# Side-chain choices in a minibinder for a RelE/ParE family toxin

The target is a type II toxin-antitoxin system RelE/ParE family toxin from Eggerthellaceae.

Target sequence: MAEIVFTEGFMADAAIVEREEKLDEILDTIALLEDAPEIGSAILPASIRRRYGSQVRKLVVRPFDIIYDYLPKDDVVVVLTLIHQRGAR

Starting binder sequence: NLPTFAELMKPYVKKIVRLYGEIQSGKLSEEEVEEHKKRIKELEEEWPIQKKILRALTAIEAALQ

Predicted starting complex, target first:
């Protein structure tokens, strides 16, 4: 099972989530990556790949995107940020 | 009876996220901000230990079954 690591950037960005139920949903969705680290979509804007890396993936928990990287050599998922979809162009 | 990864992860991450939210609110004194940052570092250090403990207990339970 993959190890999940949360960055300071994710923790700070996740503070925008107003409701505890939505934050729970986001964290539960992230927890799925422990067993299936490659389920996220690789379809991302070039600006996101330029900022966070060319191999990043996203999970969607409306209205948010969870941006993460999977490092297969270490079997580690790095959760990088949380982006509100209206701000992710 | 062993907690899942999600059950262990969520309380620590939620506490840290709330502390960041309070810092970002602009309502805290400089001293309160520093106390929150110290608390965040303590929680971040504690979380890796809890995760290792859970994985070890899960492996032991599987071996006994």
């Amino acid at each position: 099972m993959a190890e999940i690591v949360f960055t300071e950037g994710f923790m700070a960005d996740a503070a925008i989530v107003e409701r505890e139920e939505k934050l729970d949903e986001i964290l539960d969705t992230i927890a799925l990556l422990e067993d299936a680290p490659e389920i996220g979509s690789a379809i991302l804007p070039a600006s996101i790949r330029r900022r966070y890396g060319s191999q990043v993936r996203k999970l969607v928990v409306r209205p948010f995107d969870i941006i993460y990287d999977y490092l297969p050599k270490d079997d580690v998922v790095v959760v990088l940020t949380l982006i509100h979809q209206r701000g992710a162009r | 009876n062993l907690p899942t990864f999600a059950e262990l992860m969520k309380p620590y991450v939620k506490k840290i996220v709330r502390l960041y939210g309070e810092i970002q609110s602009g309502k805290l004194s400089e001293e309160e901000v520093e106390e929150h940052k110290k608390r965040i570092k303590e929680l971040e250090e504690e979380w890796p230990i809890q995760k290792k403990i859970l994985r070890a207990l899960t492996a032991i339970e599987a071996a006994l079954q």

All structures and effects on binding described here come from computation, not from experiment.

## Helix 1 and the target's nonpolar surface

The first variant, F5Y, ranks about level with the starting design. Near the beginning of binder helix 1, F5 rests against target I4 and E34. Tyrosine keeps both contacts and adds a hydrogen bond to the backbone of target I4, while binder R55 loses touch with target E3. The new bond may only repay the cost of taking a hydroxyl out of water. The starting design remains the current lead.

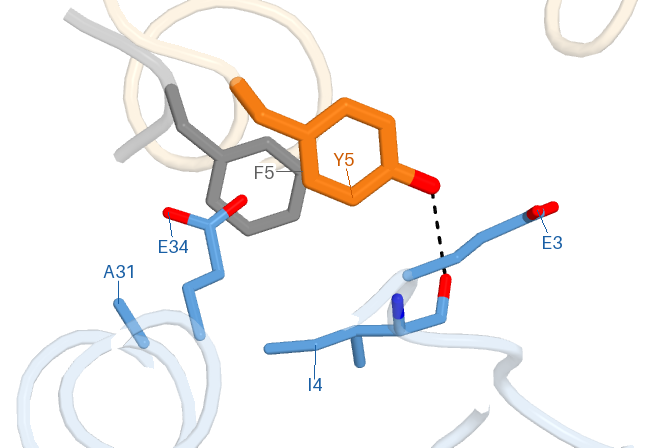
F5Y beside target E3, I4, A31 and E34, with the old side chain in gray, the new one in orange and target residues in blue. In every panel, a dashed line is a polar contact in that particular model; the discussion ignores those that don't recur across predictions.

With V17Y, further along helix 1, predicted affinity falls. The valine sits among target M11, A14, A15 and L23, all nonpolar. Tyrosine reaches target V17 and E20 and hydrogen bonds to the backbone of the former, but gives up target M11. Binder K10 and K14 also lose some packing. A compact side chain seems to fit this patch better than a long ring, and valine stays.

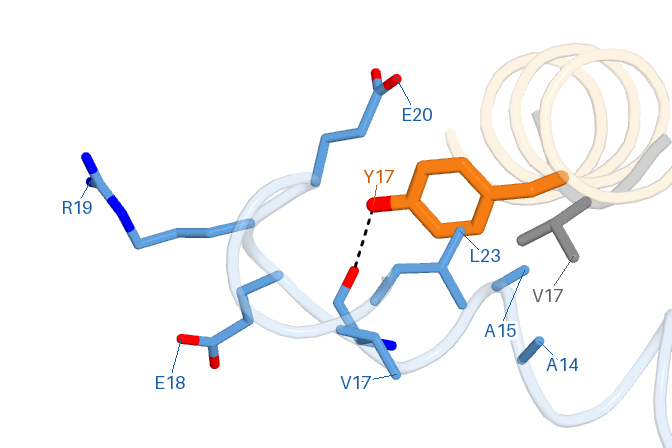
V17Y among target A14, A15, V17, E20 and L23.

Pairing V17Y with Y20L also scores below the current lead. Binder Y17 makes the same exchange of contacts as before. A turn away, the original Y20 lies against target M11 and A12 and hydrogen bonds to target E8, whereas leucine reaches only target A15 and has no hydroxyl to offer. New backbone hydrogen bonds from binder F5 and A6 to target E34 apparently do not compensate. Neither mutation is kept.

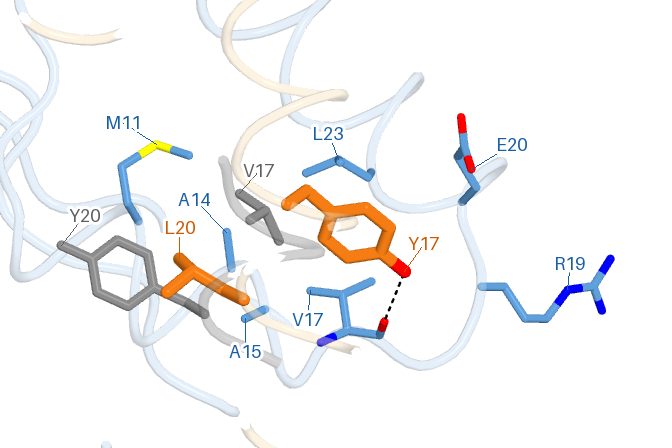
V17Y and Y20L with target M11, A14, A15, V17, E20 and L23.

Predicted affinity falls sharply with V13K. In the middle of helix 1, V13 nestles against target F6, M11 and L27. The lysine variant cannot be placed reliably on the target, so its contacts are unknown. A likely explanation is the cost of burying a charge among hydrophobic side chains with no partner to balance it. The mutation is discarded.

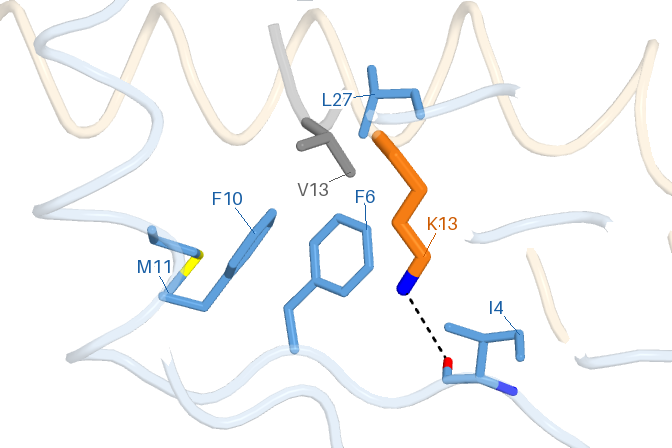
V13K with target I4, F6, F10, M11 and L27.

## Helix 2 and the edge of the interface

E61A, near the end of helix 2, ranks higher and becomes the current lead. Neither glutamate nor alanine makes a lasting contact with the target. Elsewhere, binder K14 parts from target L27 and binder R55 from target E3, so the contacts do not explain the gain. Alanine's strong preference for helices could contribute, as could removing a negative charge from a binder that faces an acidic target.

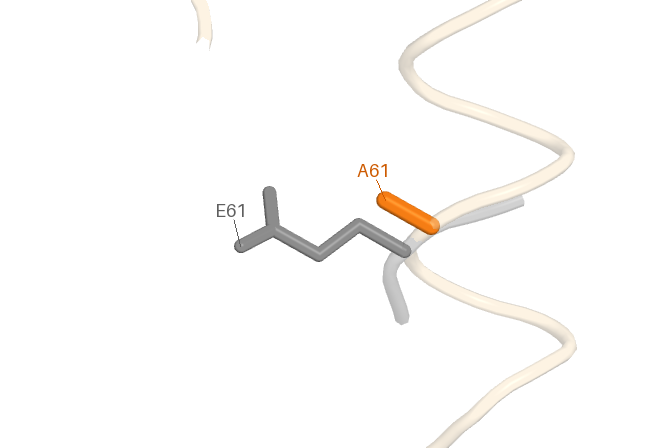
E61A, with no target residue near enough to be drawn.

Added to this lead, W47F is inferior by the score. The tryptophan in helix 2 has no stable contact with the target, while phenylalanine meets target F6. Binder K51 gains a hydrogen bond to the backbone of target I4, binder R55 forms a salt bridge with target E3, and binder K14 returns to target L27. Only the contact between binder M9 and target A31 is lost. These changes offer no clear reason for the decline, and the current lead keeps W47.

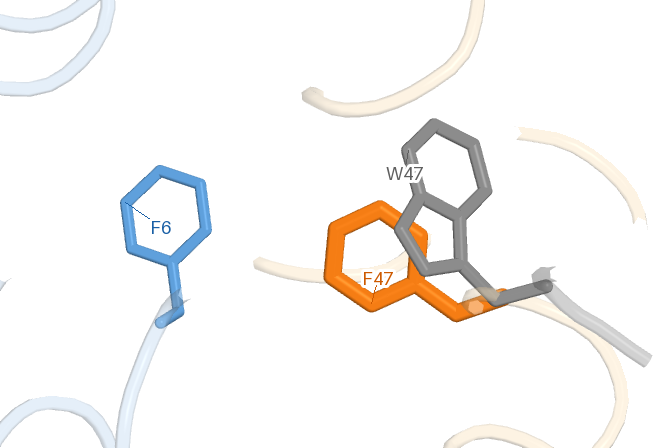
W47F next to target F6.

## The first turns of helix 1

The variant carrying K10R and R18E scores far below the current lead. Binder K10 forms salt bridges with target D24 and D28 and lies along both, as well as target L27. Arginine preserves the bridges and the L27 contact but loses the close packing against the acids. At binder position 18, glutamate removes a salt bridge to target E20 and puts a negative charge near an acidic surface. That reversal is a plausible cause, but the two effects cannot be separated. Both mutations are dropped.

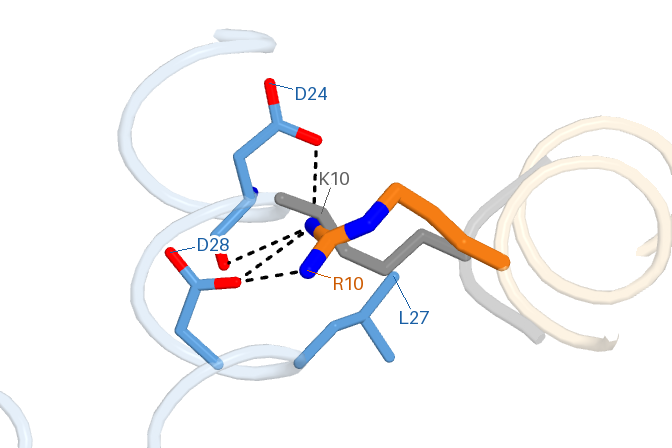
K10R facing target D24, L27 and D28.

Predicted affinity is lower with F5L. Where phenylalanine spans target I4 and E34, leucine retains only E34. Since tyrosine is tolerated here and keeps both contacts, hydrophobic character alone appears insufficient: the reach and flat face of an aromatic ring probably matter. F5 is retained.

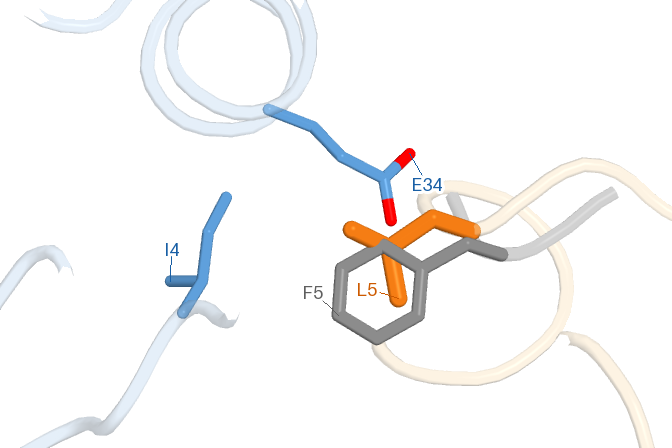
F5L beside target I4 and E34.

M9Y ranks far lower than the current lead. The flexible methionine fits among target F6, L27 and A31. Tyrosine keeps F6 and picks up target I4 but leaves L27 and A31. Binder F5 loses target I4 and binder K10 packs less closely against target D28, although binder W47 now meets target F6 and M11. The rigid, bulkier ring seems to disturb its neighbors' fit, and the mutation is set aside.

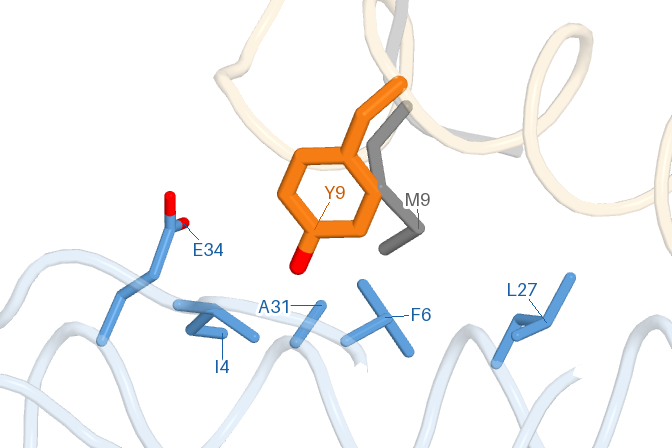
M9Y among target I4, F6, L27, A31 and E34.

## Charged and outlying positions

With E44N and P48E together in helix 2, predicted affinity rises. Binder position 44 has no persistent target contact before or after. P48 has none either, and its replacement sits near target E3, a pairing of like charges that would ordinarily be unfavorable. Target A31 also trades its contact with binder M9 for one with binder F5. Removing a proline may give a more regular helix, but neither mutation is tested alone, so neither can take the credit. Both join E61A in the current lead.

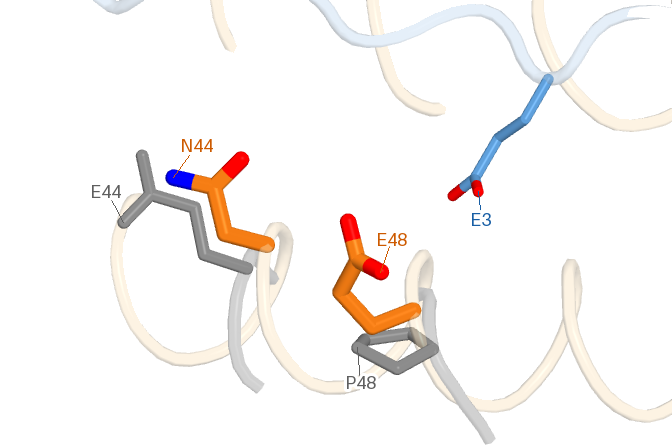
P48E and E44N, shown with target E3.

K14R leaves predicted affinity essentially unchanged. From helix 1, the lysine forms salt bridges with target E20 and D24. Arginine holds only D24, and binder K10 loses its own bridge to that residue. This acidic patch may need a positive charge at position 14 more than any exact pairing. The current lead keeps lysine.

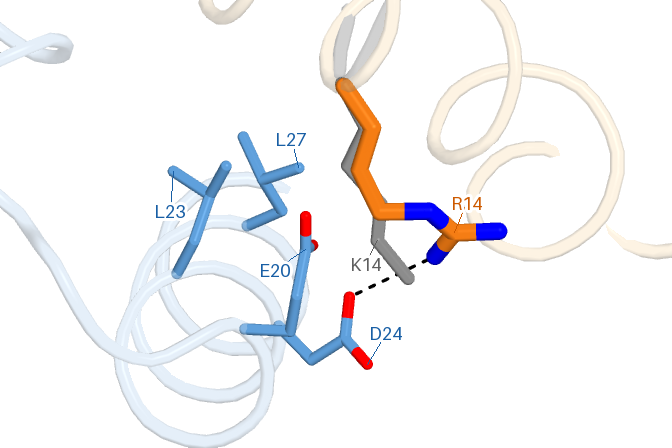
K14R facing target E20, L23, D24 and L27.

A61L scores about the same as the current lead. Like alanine, leucine makes no sustained contact with the target. Both are uncharged and favor helices, which fits the idea that the earlier gain comes from replacing glutamate and does not require a small side chain. Alanine stays.

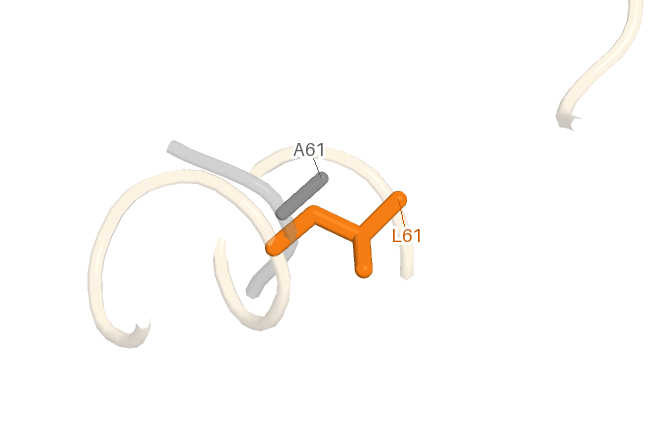
A61L, with no target residue within drawing range.

## Contacts along the two helices

The combination of Y20M and R55G ranks lower. Methionine preserves the tyrosine's contacts with target M11 and A12 but loses both the packing and the hydrogen bond at target E8. In helix 2, R55 only grazes target E3, and glycine gives up even that. The missing hydrogen bond and glycine's tendency to loosen helices are both possible causes. Neither mutation is carried forward.

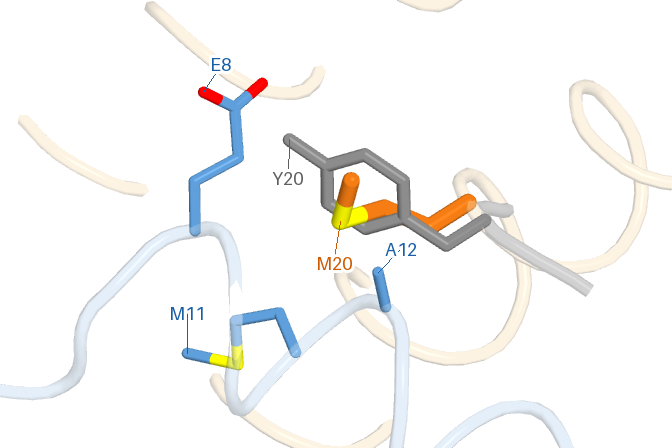
Y20M beside target E8, M11 and A12.

F5I is inferior by the score. In the current lead, F5 touches target I4, A31 and E34, whereas isoleucine merely brushes E34. Binder M9 also loses target L27. As with leucine, a branched aliphatic side chain seems unable to cover the surface that a ring does, so phenylalanine remains.

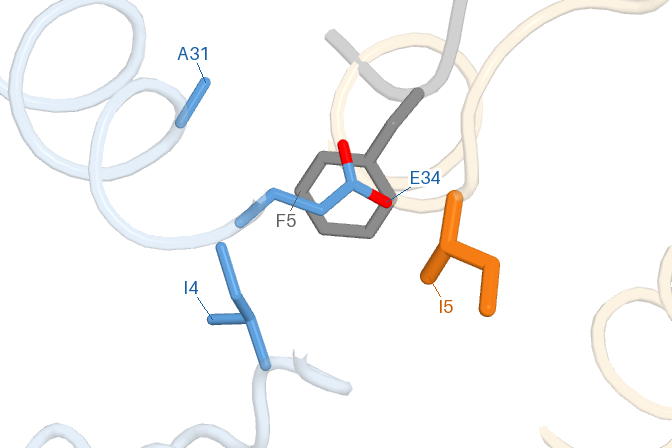
F5I with target I4, A31 and E34.

With K10A, predicted affinity is much lower. Alanine loses the salt bridges to target D24 and D28 and keeps only a faint contact with target L27. Nearby, binder F5 loses its packing against target I4, A31 and E34, although the binder backbone gains hydrogen bonds to E34. Lysine probably suits this site because its hydrocarbon stem covers the leucine while its charged tip meets both acids. K10 is kept.

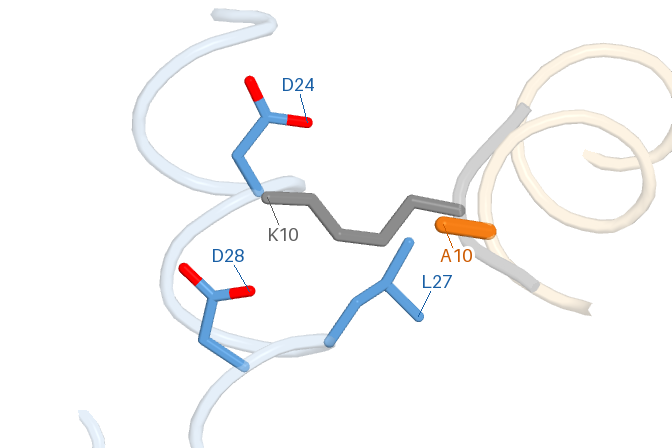
K10A facing target D24, L27 and D28.

## Helix 2 and the target's first strand

W47F, now made in the lead containing E44N and P48E, scores above it and is adopted. Phenylalanine again reaches target F6, where tryptophan has no lasting contact. Binder K51 gains packing against target E3 and a hydrogen bond to the backbone of target I4.

The same mutation ranks lower in the earlier background, which differs only at positions 44 and 48. Contact with target F6 appears in both cases, so it cannot alone explain the gain. The altered neighbors may let helix 2 present the ring with less strain.

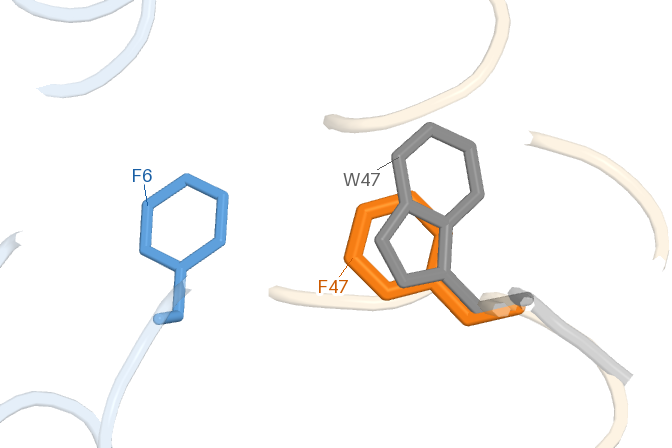
W47F alongside target F6.

R55K ranks about even with the current lead. Arginine lies against target E3, while lysine makes no consistent contact, and binder K51 also loses its packing and salt bridge with that glutamate. These interactions seem to contribute little, perhaps because water competes for them at the rim of the interface. Arginine is retained.

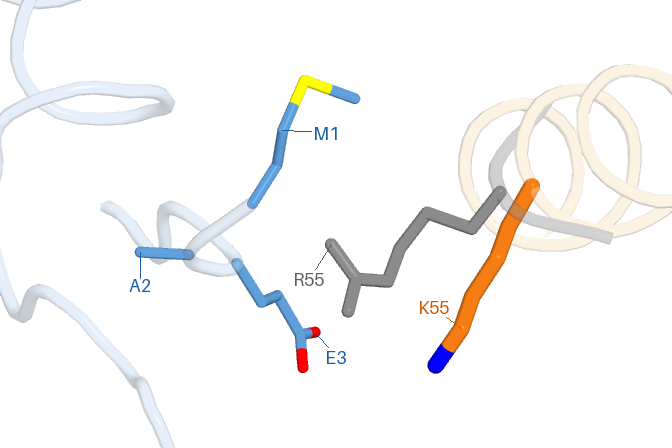
R55K near target M1, A2 and E3.

## The complete interface

The best design overall carries E44N, W47F, P48E and E61A. It ranks far higher than the starting design, and its interface is predicted with confidence. All four mutations lie in helix 2, although helix 1 supplies most of the contacts.

Final binder sequence: NLPTFAELMKPYVKKIVRLYGEIQSGKLSEEEVEEHKKRIKELNEEFEIQKKILRALTAIAAALQ

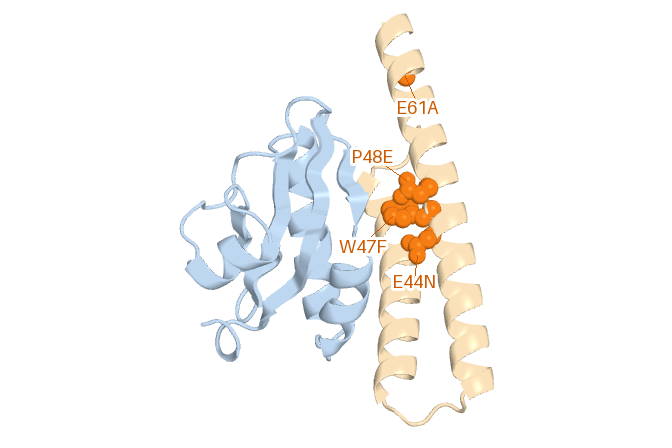
The whole final complex, with the target in pale blue, the binder in pale orange and side chains that differ from the start as orange spheres.

The predictions favor a binder whose first helix lays closely fitting nonpolar side chains on the target. That means an aromatic ring at position 5 for target I4 and E34, a flexible methionine at 9 for target F6 and L27, and compact valines at 13 and 17 around target M11. Tyrosine at 20 extends this surface and hydrogen bonds to target E8, though its replacements are tested only alongside other mutations.

Beside this surface, the predictions favor positive charge: lysine at binder position 10 for target D24 and D28, and lysine or arginine at 14. In helix 2 they favor an uncharged helix former at 61, the N44 and E48 pair and, with that pair present, phenylalanine at 47 against target F6.

The choices predicted to weaken binding are a lysine at 13, a bulky tyrosine at 9 or 17, a branched aliphatic residue at 5 and shortening K10 to alanine. The pairs K10R with R18E and Y20M with R55G are also disfavored, with each mutation's share unresolved.